# Substitutions in a minibinder against an Aspergillus cyanovirin-N domain protein

The target was a cyanovirin-N domain-containing protein from Aspergillus.

Target sequence: MFHRSSKNIRIRHKAGSAMLLADAEDMNGSYTPNCVPLDDLIGVKDGQLVWGGSDFIDSVGAGRIYLEDTQHGPKMVAEVAKGDGSREIQTIELSEKIANVGGRLQYIDR

Starting minibinder sequence: QRRREEEEAERYRRFKRMARYMNSFLDWLEEQMRRNKDEEARRRAERLIRAARELLREFIEEMERVDEEEERRQ

Predicted complex (target, then binder):
Amino acid sequence: MFHRSSKNIRIRHKAGSAMLLADAEDMNGSYTPNCVPLDDLIGVKDGQLVWGGSDFIDSVGAGRIYLEDTQHGPKMVAEVAKGDGSREIQTIELSEKIANVGGRLQYIDR
Amino acid sequence: QRRREEEEAERYRRFKRMARYMNSFLDWLEEQMRRNKDEEARRRAERLIRAARELLREFIEEMERVDEEEERRQ
Repeated sequence: MFHRSSKNIRIRHKAGSAMLLADAEDMNGSYTPNCVPLDDLIGVKDGQLVWGGSDFIDSVGAGRIYLEDTQHGPKMVAEVAKGDGSREIQTIELSEKIANVGGRLQYIDR
Repeated sequence: QRRREEEEAERYRRFKRMARYMNSFLDWLEEQMRRNKDEEARRRAERLIRAARELLREFIEEMERVDEEEERRQ
């Protein structure tokens, strides 16, 4: 639910990296900067985006990555290459494993 | 064109590396603050955390300024 206590949520996709950028509210009500390299947290398994992996961006290549607002928070949408050379749109809900902890967006491994 | 693209790629690799370093440093500072029961030590950690957050904000702003400049040149 980090989106309820964060603003300016966007993905920066450049030069083989994908970063989640946001200002997250801390315990004092101040918004503090966050830059989370998503390709350290998300990978691809069987053509699908998965948490706990890495380097999903290698399967995106020149494809697009964007955020889609949902009732459950921002969903990352990416065009992912499959092993047979075809490409499919895959999604992953960022609020599943990313939480705002005292103004810092943290990966919750569980 | 190709040299420019290689310089851009190298710059962004450095951006990612810097983000990892800053996140790790903030993790370490916050752990020191949690572990330390001495009020003076906690106040020092809080000041360092504020400074690190300001550096991270400046870093993010620079990344986005560079992105905007590159897009305008396209």

Binding was never measured; all structures and outcomes described here are computational predictions.

## Lys16 to Asn and Arg57 to Met

The first candidate changed binder Lys16 to Asn in helix 1 and Arg57 to Met in helix 2. Predicted binding was greatly reduced relative to the starting design, which remained the parent, the best design so far. Asn16 traded salt bridges with target Asp39 and Asp40 for hydrogen bonds to target Arg12 and the Lys14 backbone. Met57 lost a salt bridge with target Asp23 and a hydrogen bond to the Tyr31 backbone, and the binder shifted. Either substitution could have been responsible.

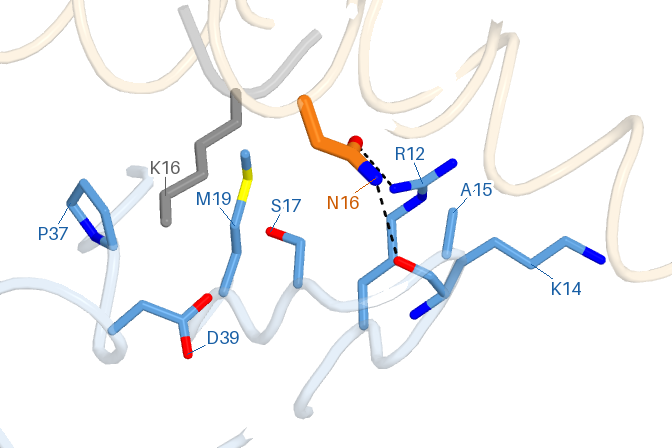
Lys16 to Asn, with the old side chain gray, the new one orange, and target residues including Arg12, Lys14 and Asp39 blue. Dashes in these pictures mark polar contacts in a single prediction; the discussion ignores those that don't recur across predictions.

## Lys16 to Gln and Asp27 to Arg

Combining Lys16 to Gln with Asp27 to Arg, both in helix 1, left predicted binding essentially unchanged, and neither was kept. Gln16 still lay against target Met19 and replaced its salt bridges with a hydrogen bond to target Asp39. Arg27 put a positive charge beside target Arg104, formerly a salt-bridge partner. The original charge pairs therefore appeared dispensable, at least in this combination.

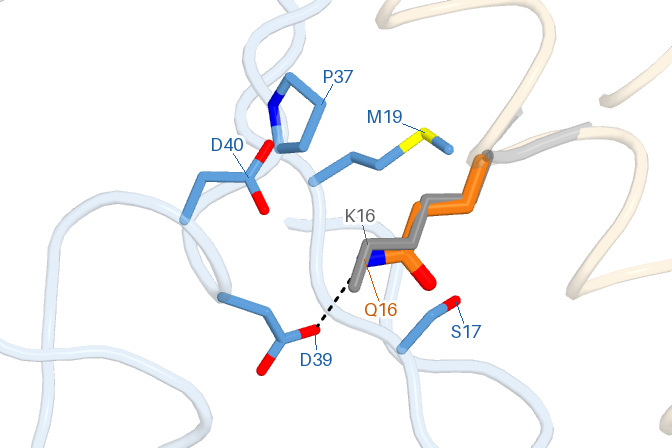
Lys16 to Gln beside target Met19, Pro37, Asp39 and Asp40.

## Glu71 to Asp

Shortening Glu71 to Asp, near the end of helix 2, made no appreciable difference to predicted binding, so the parent stood. The shorter acid still formed a salt bridge with target Lys14.

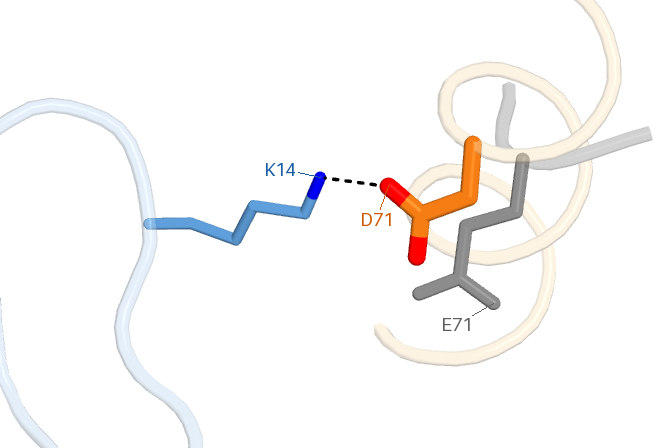
Glu71 to Asp beside target Lys14.

## Leu26 to Asp

Predicted binding fell sharply with Leu26 to Asp in helix 1. Both side chains rested against target Arg104, but the aspartate formed no salt bridge with it. Across the binder, Arg53 and Leu56 lost contact with target Thr32 and Pro33, respectively. A charge in place of leucine may have disturbed the packing of the helices.

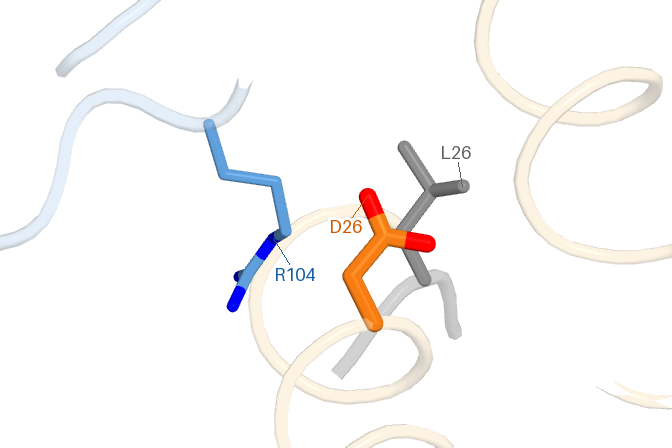
Leu26 to Asp beside target Arg104.

## Leu26 to Ile

The more conservative Leu26 to Ile reduced predicted binding, though less severely. Contact with target Arg104 persisted, while binder Tyr12 and Met63 lost their packing against target Arg12. Hydrophobicity alone seemed insufficient here: leucine's shape may have mattered, and it favors a helix more than isoleucine or aspartate does.

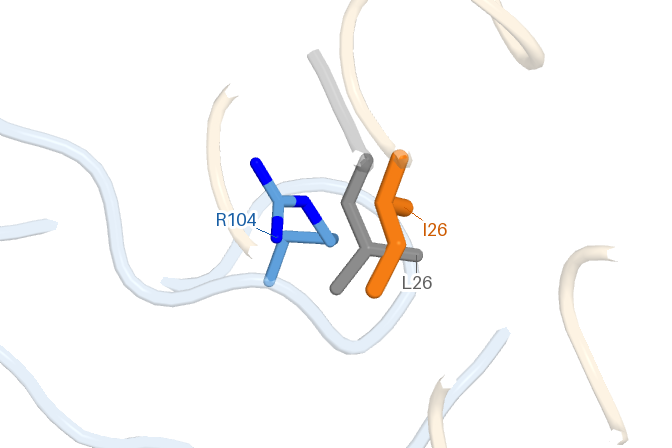
Leu26 to Ile beside target Arg104.

## Arg57 to Met

On its own, Arg57 to Met in helix 2 greatly reduced predicted binding. The binder could no longer be placed reliably on the target, so no new contacts could be assigned. Arginine had paired with target Asp23, donated a hydrogen bond to the Tyr31 backbone and lain against Pro33. Methionine can supply only nonpolar packing, which suggested that the polar end of arginine helped to position the binder.

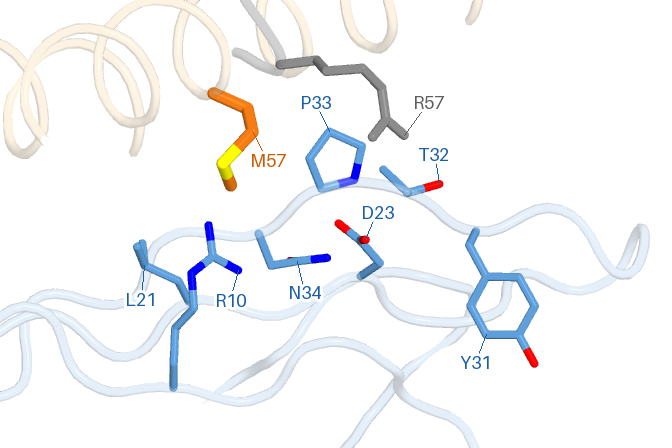
Arg57 to Met with target Asp23, Tyr31, Pro33 and their neighbors.

## Glu71 to Asn

With Glu71 to Asn in helix 2, predicted binding stayed about level and the parent was retained. A hydrogen bond replaced the salt bridge with target Lys14, implying that this position did not need a charge.

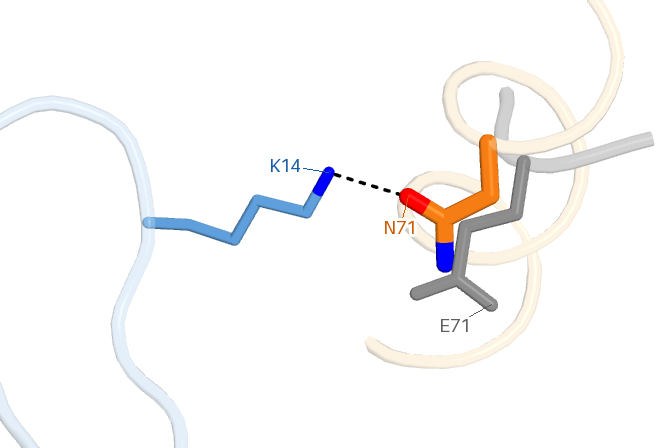
Glu71 to Asn beside target Lys14.

## Lys16 to Asn and Leu56 to His

This candidate paired Lys16 to Asn in helix 1 with Leu56 to His in helix 2. Predicted binding was effectively unchanged, and neither was adopted. Asn16 again hydrogen-bonded to target Arg12 and the Lys14 backbone. Leu56 had sat against target Pro33, whereas histidine only grazed Pro33, Asn34 and Cys35. Tolerance of Asn16 here pointed to Met57 as the main liability in the first candidate.

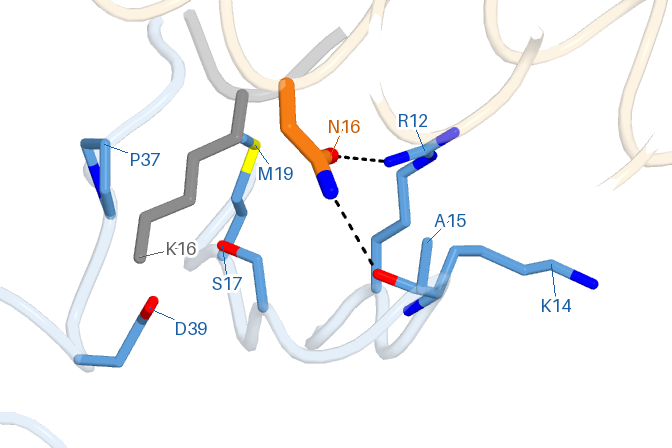
Lys16 to Asn with target Arg12, Lys14, Ser17 and Met19.

## Glu8 to Tyr

Changing Glu8 to Tyr, early in helix 1, reduced predicted binding. The glutamate had no persistent partner, whereas tyrosine touched Ala15 in a target loop. This added contact did not explain the decline.

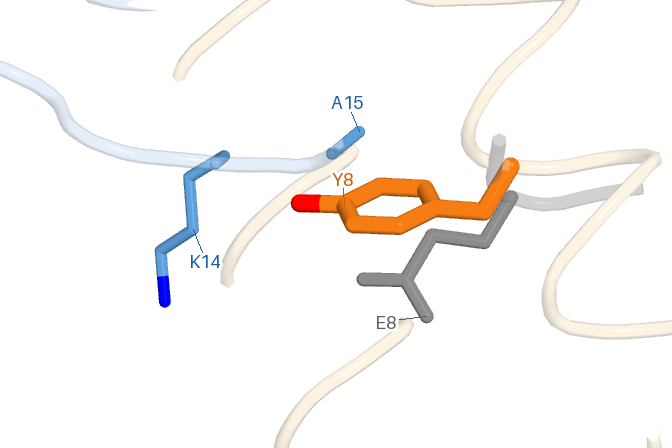
Glu8 to Tyr near target Lys14 and Ala15.

## Glu68 to Asp

Glu68 to Asp, late in helix 2, improved predicted binding, and this candidate became the parent. Glutamate had made no lasting contact, but aspartate formed a salt bridge with Arg12 on a target strand. Binder Tyr12 also exchanged target Ala15 for His13 and Ser17. Since the charge was the same, the shorter side chain probably presented it in a more suitable position.

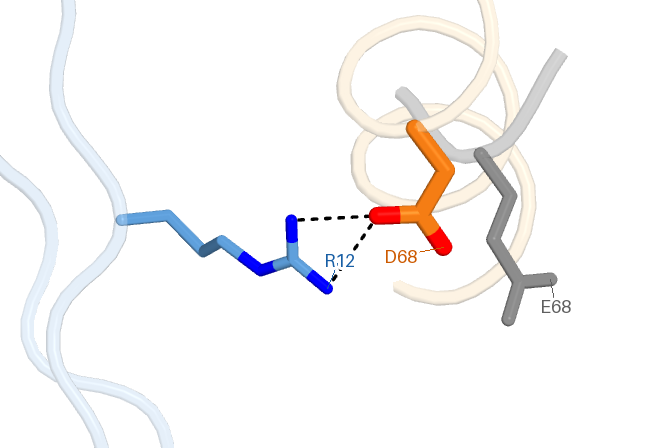
Glu68 to Asp beside target Arg12.

## Glu70 to Trp

In the new parent, Glu70 to Trp in helix 2 lowered predicted binding. Glu70 had formed a salt bridge with target Lys14, while tryptophan found no stable partner. Binder Glu71 paired with that lysine instead, apparently without making up the loss.

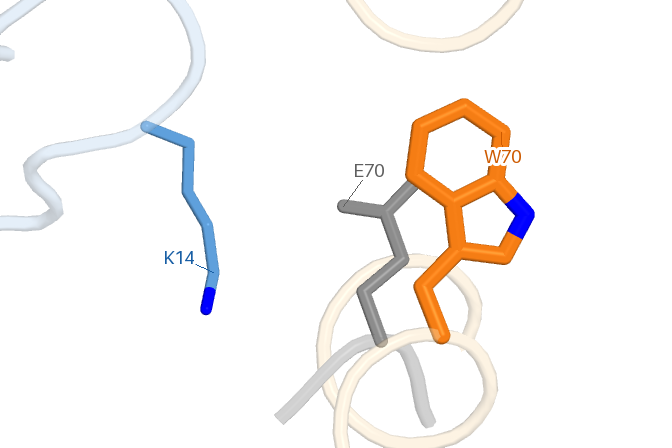
Glu70 to Trp near target Lys14.

## Ala9 to Trp and Glu64 to Phe

Ala9 to Trp in helix 1 and Glu64 to Phe in helix 2 together caused a large reduction in predicted binding. Trp9 touched target Ala15, as alanine had. Phe64 gave up salt bridges with target Arg10 and Arg12 and lay against Arg12, His13, Lys14, Ser17 and Met19 as the binder moved. Aromatic packing may have been a poor replacement for charge pairing on this basic patch, although the two effects were not separated.

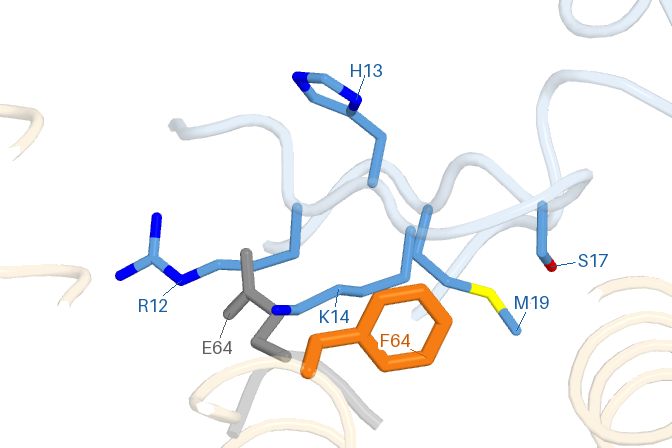
Glu64 to Phe with target Arg12, His13, Lys14, Ser17 and Met19, the old binder superimposed on the new pose.

## Arg53 to Asn and Glu61 to Asn

Two helix 2 substitutions, Arg53 to Asn and Glu61 to Asn, improved predicted binding, and both were carried forward. Arg53 had paired with target Asp26 and touched Thr32; the smaller asparagine settled against target Pro33. Position 61 made no consistent contact before or after. Elsewhere, binder Glu8 gained contact with target Lys14, and binder Tyr12 with target Gly16. The benefit may have reflected a better overall fit and could not be assigned to either substitution.

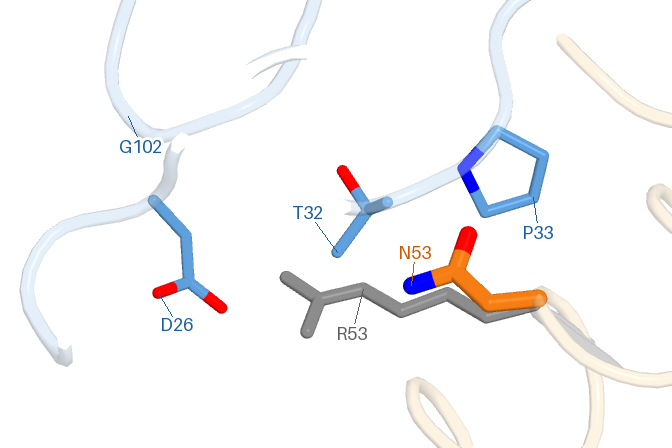
Arg53 to Asn with target Asp26, Thr32, Pro33 and Gly102.

## Ala9 to Arg

When Ala9 was changed to Arg in helix 1, predicted binding was reduced. Alanine had fitted against target Ala15, which arginine only brushed, and binder Tyr12 lost contact with target Arg12, His13 and Gly16. A small residue may let this loop sit closer, consistent with the earlier candidate containing Trp9.

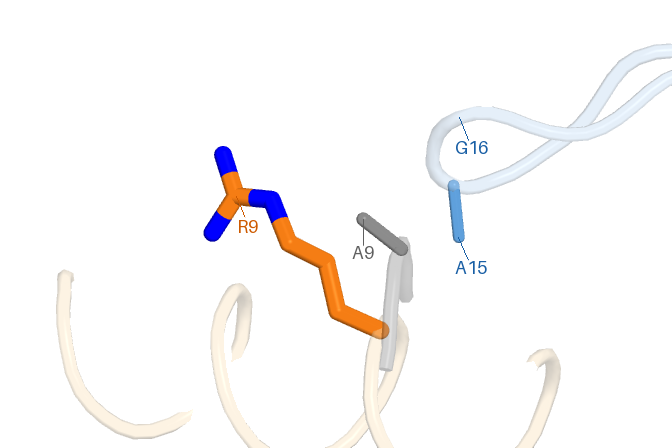
Ala9 to Arg near target Ala15 and Gly16.

## Tyr12 to Met and Glu62 to Asn

Tyr12 to Met in helix 1, together with Glu62 to Asn in helix 2, reduced predicted binding. Tyrosine had spanned target Arg12, His13, Lys14, Gly16 and Ser17, whereas methionine reached only Ala15. Position 62 had no regular target partner in either design. Loss of the broad ring was the likelier cause, but it was not tested alone.

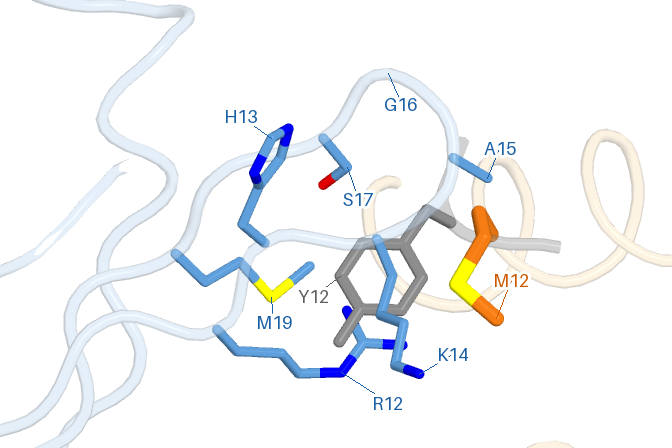
Tyr12 to Met with target Arg12 through Ser17 and Met19.

## Arg17 to Ala and Met63 to Val

With Arg17 to Ala in helix 1 and Met63 to Val in helix 2, predicted binding held steady, and the parent was kept. Neither residue at position 17 engaged the target consistently. Valine lost methionine's contacts with target Met19 and Leu21, but binder Phe15 came against target Met19 and Cys35, possibly compensating.

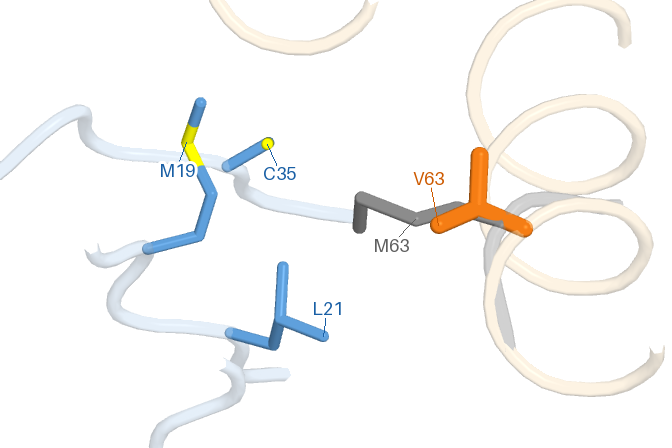
Met63 to Val near target Met19, Leu21 and Cys35.

## Asn53 to Glu

Asn53 to Glu in helix 2 reduced predicted binding. Glutamate kept the contact with target Pro33 and added Thr32, but binder Glu8 and Tyr12 lost their hold on target Lys14 and Gly16, respectively. Those contacts had appeared alongside Asn53, so a short, neutral residue may suit this site better than a longer one of either charge.

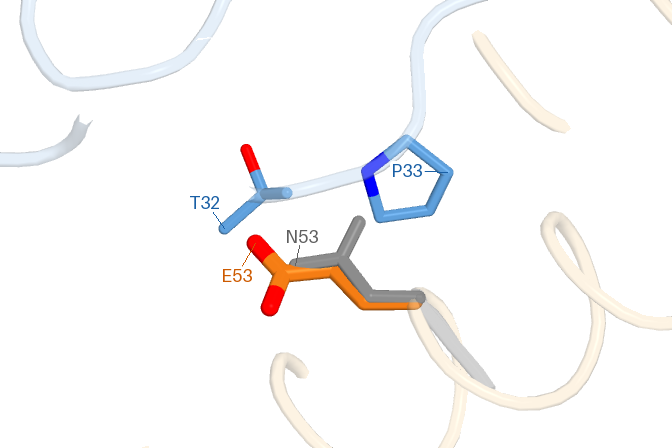
Asn53 to Glu beside target Thr32 and Pro33.

## Arg53 to Asn, Glu61 to Asn and Glu68 to Asp combined

The best design carried these three substitutions. Its predicted binding was greatly improved over the starting design, and its interface was modelled with confidence.

Final sequence: QRRREEEEAERYRRFKRMARYMNSFLDWLEEQMRRNKDEEARRRAERLIRAANELLREFINEMERVDDEEERRQ

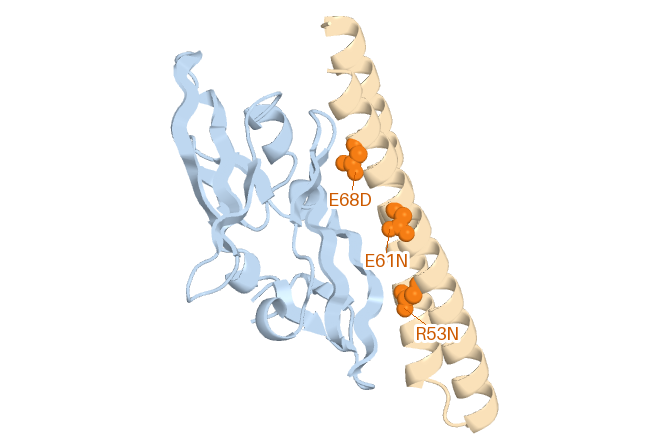
The final complex, with the target pale blue, the binder pale orange and the substituted side chains as orange spheres.

On binder helix 2, the predictions favored arginine at 57, facing target Asp23, Tyr31 and Pro33, and acids at 64, 67, 68 and 70, facing target Arg10, Arg12 and Lys14. Aspartate was preferred at 68, and asparagine appeared to suit 53. On helix 1, they favored small Ala9 and aromatic Tyr12 against the target loop around Ala15, along with leucine at 26, perhaps for structural support. Binder Arg20, Asn23, Glu30 and Ile60 also lined the interface but were never varied, while positions 16, 27, 56, 63 and 71 tolerated change in at least some combinations.

The predictions argued against replacing Arg57 with a nonpolar residue, altering Leu26, or introducing Tyr8, Glu53 or Trp70. They also disfavored bulk at position 9 and, on the evidence of paired substitutions only, losing the ring at 12 or the acid at 64.